An antibody Fv against the KH domain of Era

The binder covered a surface of helices, strands and loops on the KH type-2 domain of the GTPase Era from Fusobacterium nucleatum subsp. nucleatum. An exposed tryptophan on a strand and an aliphatic patch on the helices offered nonpolar packing, amid lysines and aspartates that offered charges and hydrogen bonds.

Target sequence: TRDEIPHSVAIEIINVERKEGKKDKFDINIYVERDSQKGIIIGKDGKMLKEIGVEARKEIEELLGEKIYLGLWVKVKD

Starting Fv: VH: QVQLQQSGPELVRPGVSVKISCKGSGYTSSYYQMHWVKQSHAESLEWIGVILSFDGVTNYNQKFKDKATMTVDISSSTAYLELARLTSEDSAIYYCARLHESSDGLGYWGQGTLVTVSS VL: DIVMTQTPKFLLVSAGDKVTITCKASQSVSFYLTWYQQKPGQSPKLLIYYASKRYAGVPDRFTGSGYGTDFTFTISTVQAEDLAVYFCQQSYNILATFGGGTKVEIK

Computed backbone of the complex, before any changes:
Amino acid sequence: TRDEIPHSVAIEIINVERKEGKKDKFDINIYVERDSQKGIIIGKDGKMLKEIGVEARKEIEELLGEKIYLGLWVKVKD
Amino acid sequence: QVQLQQSGPELVRPGVSVKISCKGSGYTSSYYQMHWVKQSHAESLEWIGVILSFDGVTNYNQKFKDKATMTVDISSSTAYLELARLTSEDSAIYYCARLHESSDGLGYWGQGTLVTVSS
Amino acid sequence: DIVMTQTPKFLLVSAGDKVTITCKASQSVSFYLTWYQQKPGQSPKLLIYYASKRYAGVPDRFTGSGYGTDFTFTISTVQAEDLAVYFCQQSYNILATFGGGTKVEIK
């Protein structure tokens, strides 16, 4: 969607998997407030979720100075 | 509406591999999490892992990391579970299951694929 | 791994009885706890998610409660069709885990 959702969602790194000779894998929860917001965050064919992932990956790679694999999981906030 | 159709039962000898398919229909999005679950008997469900349809990212139960390989073909809406170097301990019903859009619960389940490893 | 300990393992009850099943997690799973029903010869069916929310079409006699480590599933007035194995599952972390199951039989 065109909303400002990507920079307004809460994220949490929940797992880091290190593999010898390969990029590290980070798993990230993206939290939404209500069940209905899951579809909005995912977007048509996953497009919005992909855009969020690209931005999150760039920020993490900049912080760490290394390339990573990124798994994205959408959850309803407690 | 959302339906998951698994491939038929497998009777195989020890040491070979099997590849189970799980074809989905009724999806409104190409993004989904496909989970795989092993049931060795009526009171045993073991989570094998999850694959994201979107980019193929996987997470495995460590117990199955060297046994199972999950893949997905988005164009055919089909997920696969490959089980390697089968032994009698691998005999079980294997389910694919998909997360319901509005919950963390597995709301859609395939019918199960019986794998029997015989001597 | 988060271990889910489900009790009891087995219940033999009469129609109309109240059934209570508990799951205890080895560490907090917040409200990310799901209950499933598996009737003989069938795939599991989602009954309760987020500890207490009934999935679409699930009768009111099925309820769930709890938060953190201690969760309870209840069938208020059990019916013959409720003969099944019931499982809890945490989805707090990526490595989801199931409880050991509770077989409910009806006299």

None of these binders was made or assayed, and all structures and binding effects are computed predictions. Residues are numbered sequentially along each chain, not by an antibody scheme. H: and L: mark the binder's heavy and light chains, and residues without a prefix belong to the target.

At the start, H:Q33, H:V50, H:L52 and L:I94 gathered around W73, while H:Y31 lay on the helical residues I42 and L49. H:D104 formed salt bridges with K38 and K75, and the light chain held the C-terminal stretch from K75 to D78. Each candidate was built from, and compared with, the best design so far, called the incumbent.

The first candidate, H:T58F/H:S102F, ranked level with the starting design. Position H:58 in CDR-H2 bonded to K25 through its backbone, which phenylalanine could do as well as threonine. In CDR-H3, H:F102 spread from D35 onto S36 and G39, but the wider contact brought the pair no net advantage, and neither swap was kept.

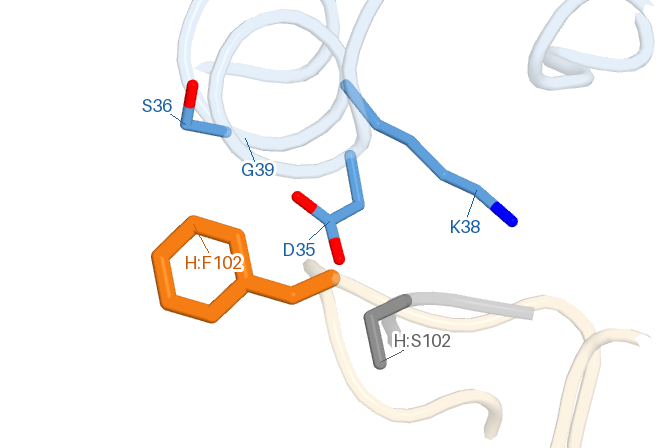
H:S102F is shown beside D35, S36, K38 and G39, with the old side chain gray, the new one orange and target residues blue, as in all the close-ups. Only one of the repeated predictions is pictured each time, with dashes for its possible hydrogen bonds; the text counts only contacts that most of the models share.

H:F54Y/L:F31M was predicted to leave binding about the same and was set aside. Tyrosine rested against K50 as phenylalanine had, with no evident partner for its hydroxyl. Methionine in CDR-L1 kept the contact with D78 and also reached V76.

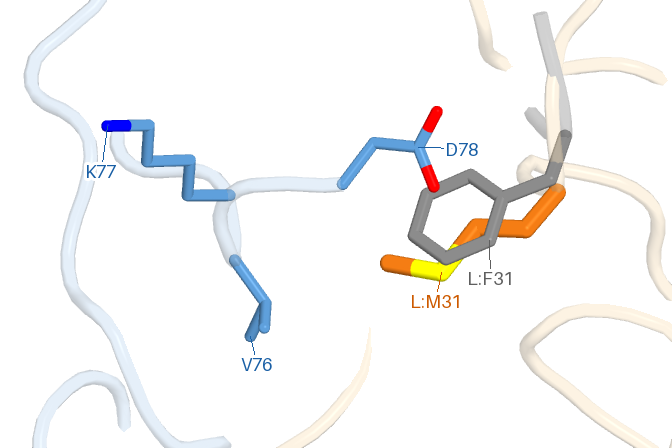
L:F31M is shown with V76, K77 and D78.

With H:Y31W/H:L52I, the ranking again stayed about the same, and the starting design remained the incumbent. The larger ring in CDR-H1 added G46 to its contacts with I42 and L49, and H:V57 met K25. However, H:I52 lost leucine's packing on W73 and only grazed G71 and L72, while H:S30 lost its hydrogen bond to the D45 backbone. Gains and losses may have cancelled.

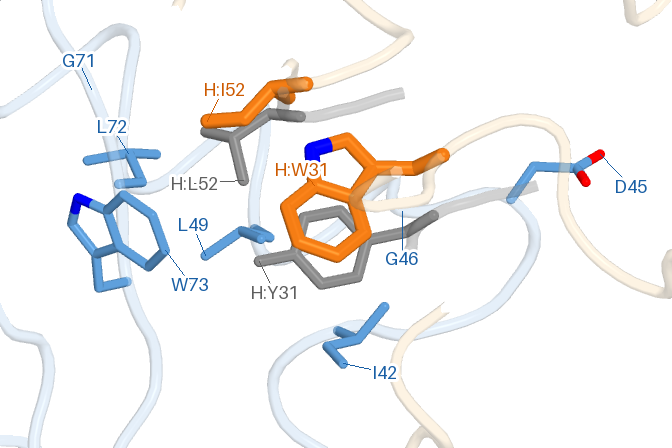
H:Y31W and H:L52I are shown among I42, D45, G46, L49, G71, L72 and W73.

H:F54I/L:S91G was predicted to bind much more tightly. Where phenylalanine in CDR-H2 had rested on K50 alone, isoleucine fitted against G46, L49 and K50, and its backbone hydrogen-bonded to K50. An aliphatic side chain may suit this helical surface better than a flat ring, although the effects of the two swaps were not separated. Glycine in CDR-L3 preserved the backbone bond to K75. Elsewhere, H:S30 moved its hydrogen bond from the backbone of D45 to the side chain, and L:I94 reached N15. This candidate became the incumbent.

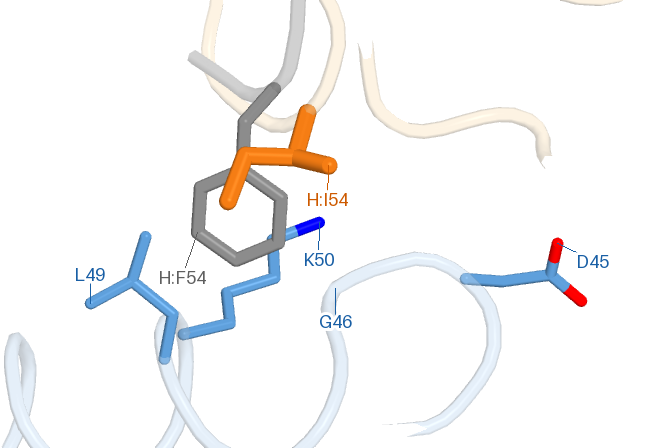
H:F54I is shown with D45, G46, L49 and K50.

The single swap H:S102G was predicted to stabilize the complex further and was carried forward. Glycine, like serine, only brushed D35. Nearby, H:D104 gained a hydrogen bond to the V76 backbone, while L:I94 left N15. The benefit may therefore have come indirectly, through an adjustment of CDR-H3.

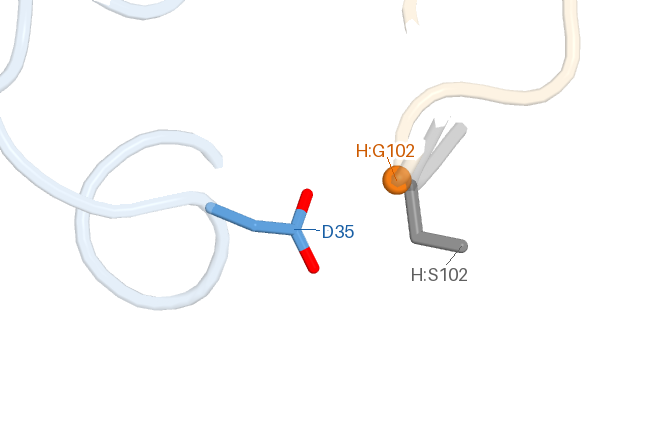
H:S102G is shown next to D35.

H:E101R/L:Y50P ranked far worse, and the Fv could not be placed reliably on the target. In the incumbent, H:E101 made a salt bridge and a backbone hydrogen bond with K38, and L:Y50 lay against V76. Arginine would bring a positive charge to that lysine, while proline would remove a ring and constrain the CDR-L2 backbone. Either could have been responsible.

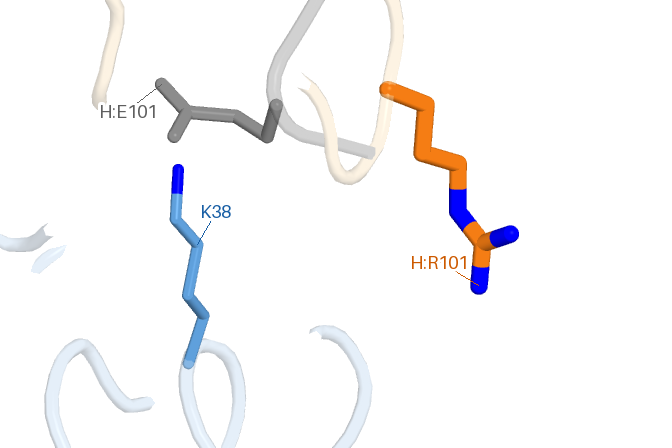
H:E101R is shown near K38, with the variant laid onto the incumbent's pose.

H:S30Y/L:I94S was predicted to diminish binding and was not kept. Tyrosine retained the packing and backbone bond with D45 but lost serine's side-chain hydrogen bond. In CDR-L3, the small, polar serine scarcely reached I14 and W73, which isoleucine had covered. Bonds from L:Y32 to D78 and from L:Y92 to K75 also disappeared. New contacts, including a hydrogen bond from H:S29 to D45, apparently did not compensate.

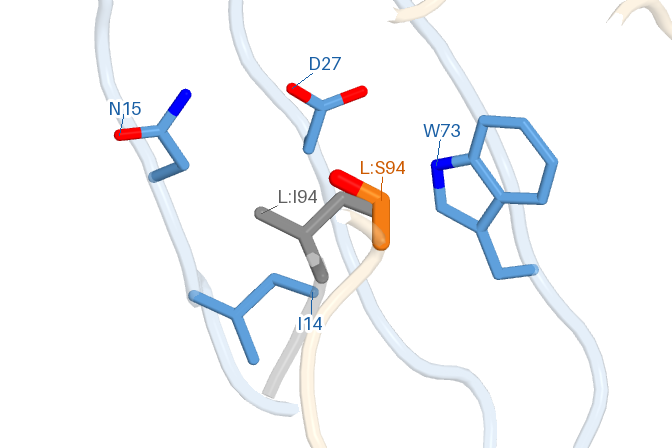
L:I94S is shown with I14, N15, D27 and W73.

Much weaker binding was predicted for H:T58G/L:F31E, which yielded no dependable model of the complex. L:F31 had lain against K77 and D78, so glutamate would replace an aromatic surface with a negative charge beside an aspartate. Glycine might also have loosened the backbone through which H:T58 bonded to K25. The incumbent stayed.

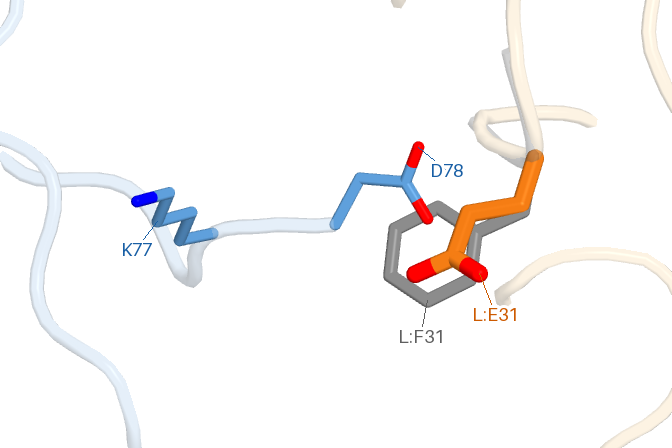
L:F31E is shown near K77 and D78, with the variant superimposed on the incumbent's pose.

H:T58Y/H:E101Y was predicted to destabilize the complex greatly. Both positions kept their backbone bonds, to K25 and K38 respectively, but H:Y101 traded the K38 salt bridge for packing on I42. H:S30 and H:I54 lost packing on D45 and L49, and H:D104 lost its bond to V76. Since an aromatic residue at H:58 had been tolerated earlier, loss of the glutamate was the likelier cause.

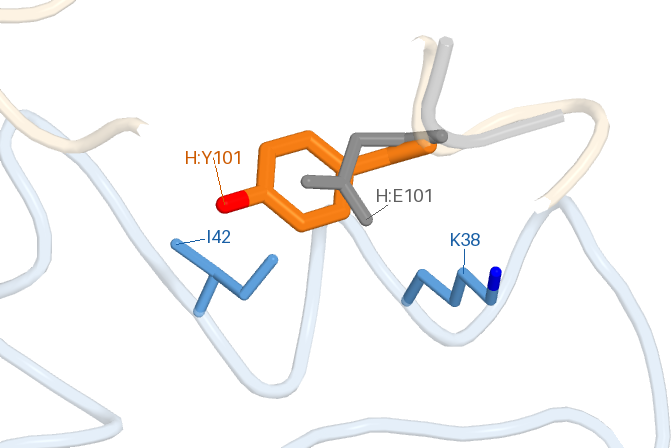
H:E101Y is shown with K38 and I42.

The candidate H:V50L/L:Y32W ranked far below the incumbent, and its binding geometry was uncertain. H:V50 had touched W73, while L:Y32 had lain along K75 and hydrogen-bonded to the backbones of V76 and D78. Both swaps added bulk where the fit may already have been close, and tryptophan also lacked the tyrosine hydroxyl.

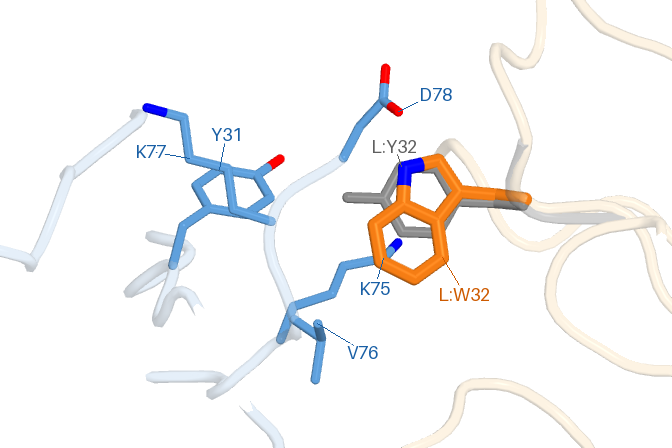
L:Y32W is shown with the target's Y31 and K75 through D78, with the variant laid onto the incumbent's pose.

H:S30Y/H:G102Y was predicted to bind more weakly. H:Y30 kept a backbone bond with D45 but turned its side-chain hydrogen bonding and packing to K50. H:Y102 only skimmed D35, K38 and G39. The backbone bond to K38 passed from H:E101 to H:S103, and H:Y31 and H:I54 lost contact with G46 and L49 respectively. Both candidates containing H:S30Y had now ranked worse, suggesting that serine suited D45 better, though that swap was not tried alone.

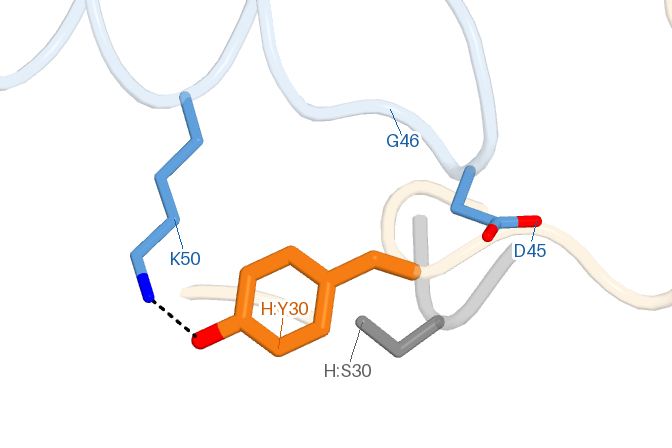
H:S30Y is shown with D45, G46 and K50, with the old binder laid onto the new pose.

H:Y31M/L:I94W was predicted to diminish binding sharply, leaving no trustworthy pose. Methionine removed the ring that had covered I42, G46 and L49, and tryptophan put a much larger group where isoleucine had fitted against I14 and W73. Lost packing at one site and crowding at the other were both plausible.

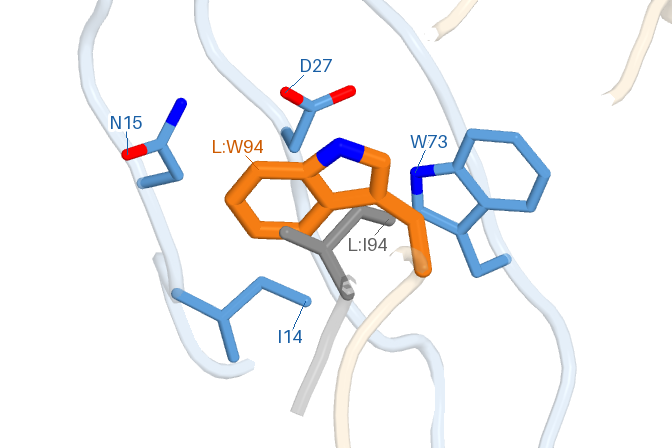
L:I94W is shown with I14, N15, D27 and W73.

H:S29G/L:Y92W also ranked far worse. The swapped residues' own contacts did not explain this, since H:29 still only grazed D45 and L:92 kept its backbone bond to K75. However, H:S30 lost its side-chain bond and packing with D45, and H:D104 lost its bond to V76, which suggested that the loops had shifted.

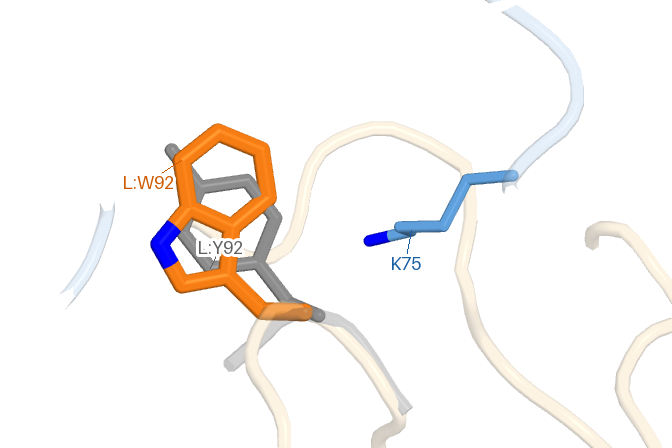
L:Y92W is shown beside K75.

H:G102K/L:A96R was predicted to boost binding and became the incumbent. Lysine packed against D35, which glycine had hardly reached; a positive charge could suit that acidic neighbor, although no salt bridge was modelled. L:A96 had made no steady contact, and arginine there came close to K75, a normally unfavorable pairing. Meanwhile, H:D104 exchanged its bond to V76 for a salt bridge with K75, and L:N93 met I14, while L:Y50 left V76 and L:Y92 lost its bond to K75. The gain could not be assigned to either swap alone.

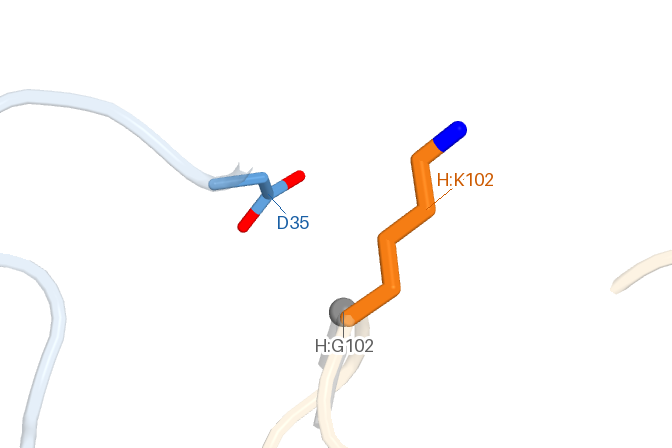
H:G102K is shown next to D35.

H:I54L made no appreciable difference to predicted binding, so isoleucine stayed. In this incumbent, isoleucine rested on L49, whereas leucine touched G46 and K50 instead. The two aliphatic isomers appeared to use neighboring parts of the patch about equally well.

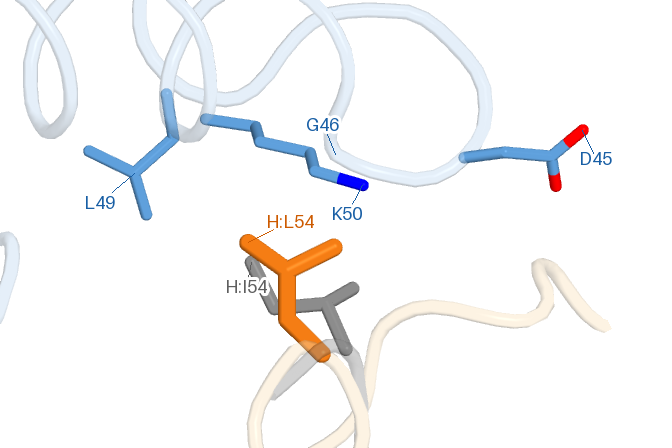
H:I54L is shown with D45, G46, L49 and K50.

For H:N59Y/L:Y32R, the prediction was a much less stable complex with no reliable arrangement of the partners. H:N59 had hydrogen-bonded to K25 and D27, a role that a long aromatic side chain might not reproduce. Arginine at L:32 would replace the tyrosine that bonded to the V76 backbone and bring more positive charge toward K75, already close to L:R96.

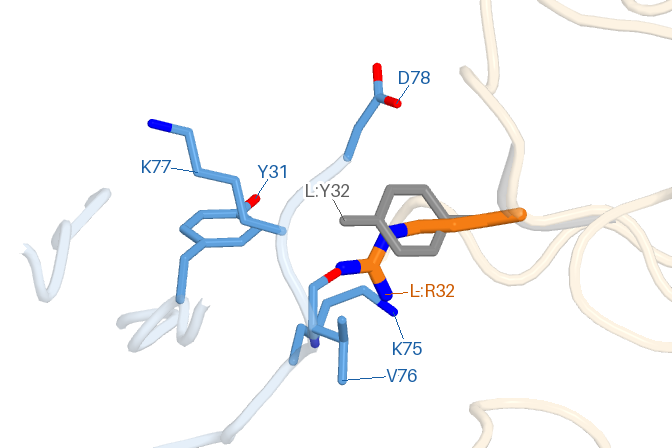
L:Y32R is shown with the target's Y31 and K75 through D78, with the variant superimposed on the incumbent's pose.

H:Y31F/L:F31L was predicted to bind far more weakly. Tyrosine had covered I42, D45, G46 and L49, but phenylalanine kept only L49, and the adjacent H:S30 lost its hydrogen bonds to D45. Leucine at L:31 barely reached D78, and the backbone bond to K38 again passed from H:E101 to H:S103. These conservative swaps thus seemed to loosen the hold on both the D45 loop and the C-terminus.

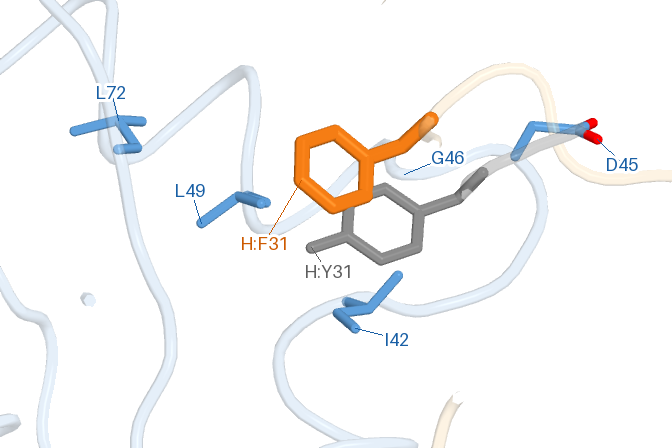
H:Y31F is shown with I42, D45, G46, L49 and L72.

The best design overall carried H:F54I/H:S102K/L:S91G/L:A96R. It ranked far better than the start, and its interface was predicted with confidence.

Final Fv: VH: QVQLQQSGPELVRPGVSVKISCKGSGYTSSYYQMHWVKQSHAESLEWIGVILSIDGVTNYNQKFKDKATMTVDISSSTAYLELARLTSEDSAIYYCARLHEKSDGLGYWGQGTLVTVSS VL: DIVMTQTPKFLLVSAGDKVTITCKASQSVSFYLTWYQQKPGQSPKLLIYYASKRYAGVPDRFTGSGYGTDFTFTISTVQAEDLAVYFCQQGYNILRTFGGGTKVEIK

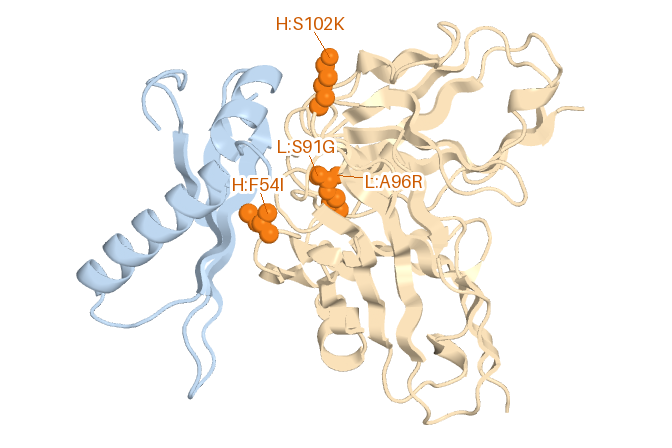
The whole final complex is shown with the target pale blue, the binder pale orange and the side chains that differ from the start as orange spheres.

On the helical side of this target, the predictions favored tyrosine at H:31 over I42 and L49, isoleucine or leucine at H:54, and a small hydrogen-bonding serine at H:30 beside D45. On the strands, they favored keeping compact aliphatic residues at H:50 and L:94 around W73, and asparagine at H:59 facing K25 and D27. The best design met K38 and K75 with the acidic H:E101 and H:D104, and the C-terminal stretch with the rings of L:F31 and L:Y32. Position H:102 allowed more variety: glycine helped alone, and lysine helped further together with L:R96. L:G91 was likewise favored only as part of a pair, with H:I54.

The predictions disfavored removing the acid that faced K38, replacing the tyrosine at L:32, putting an acid beside D78, and making large changes of size around W73. Because most swaps came in pairs, these preferences remained inferences. Larger aromatic side chains sometimes reached more of the target, but no candidate that introduced one ranked better than its incumbent.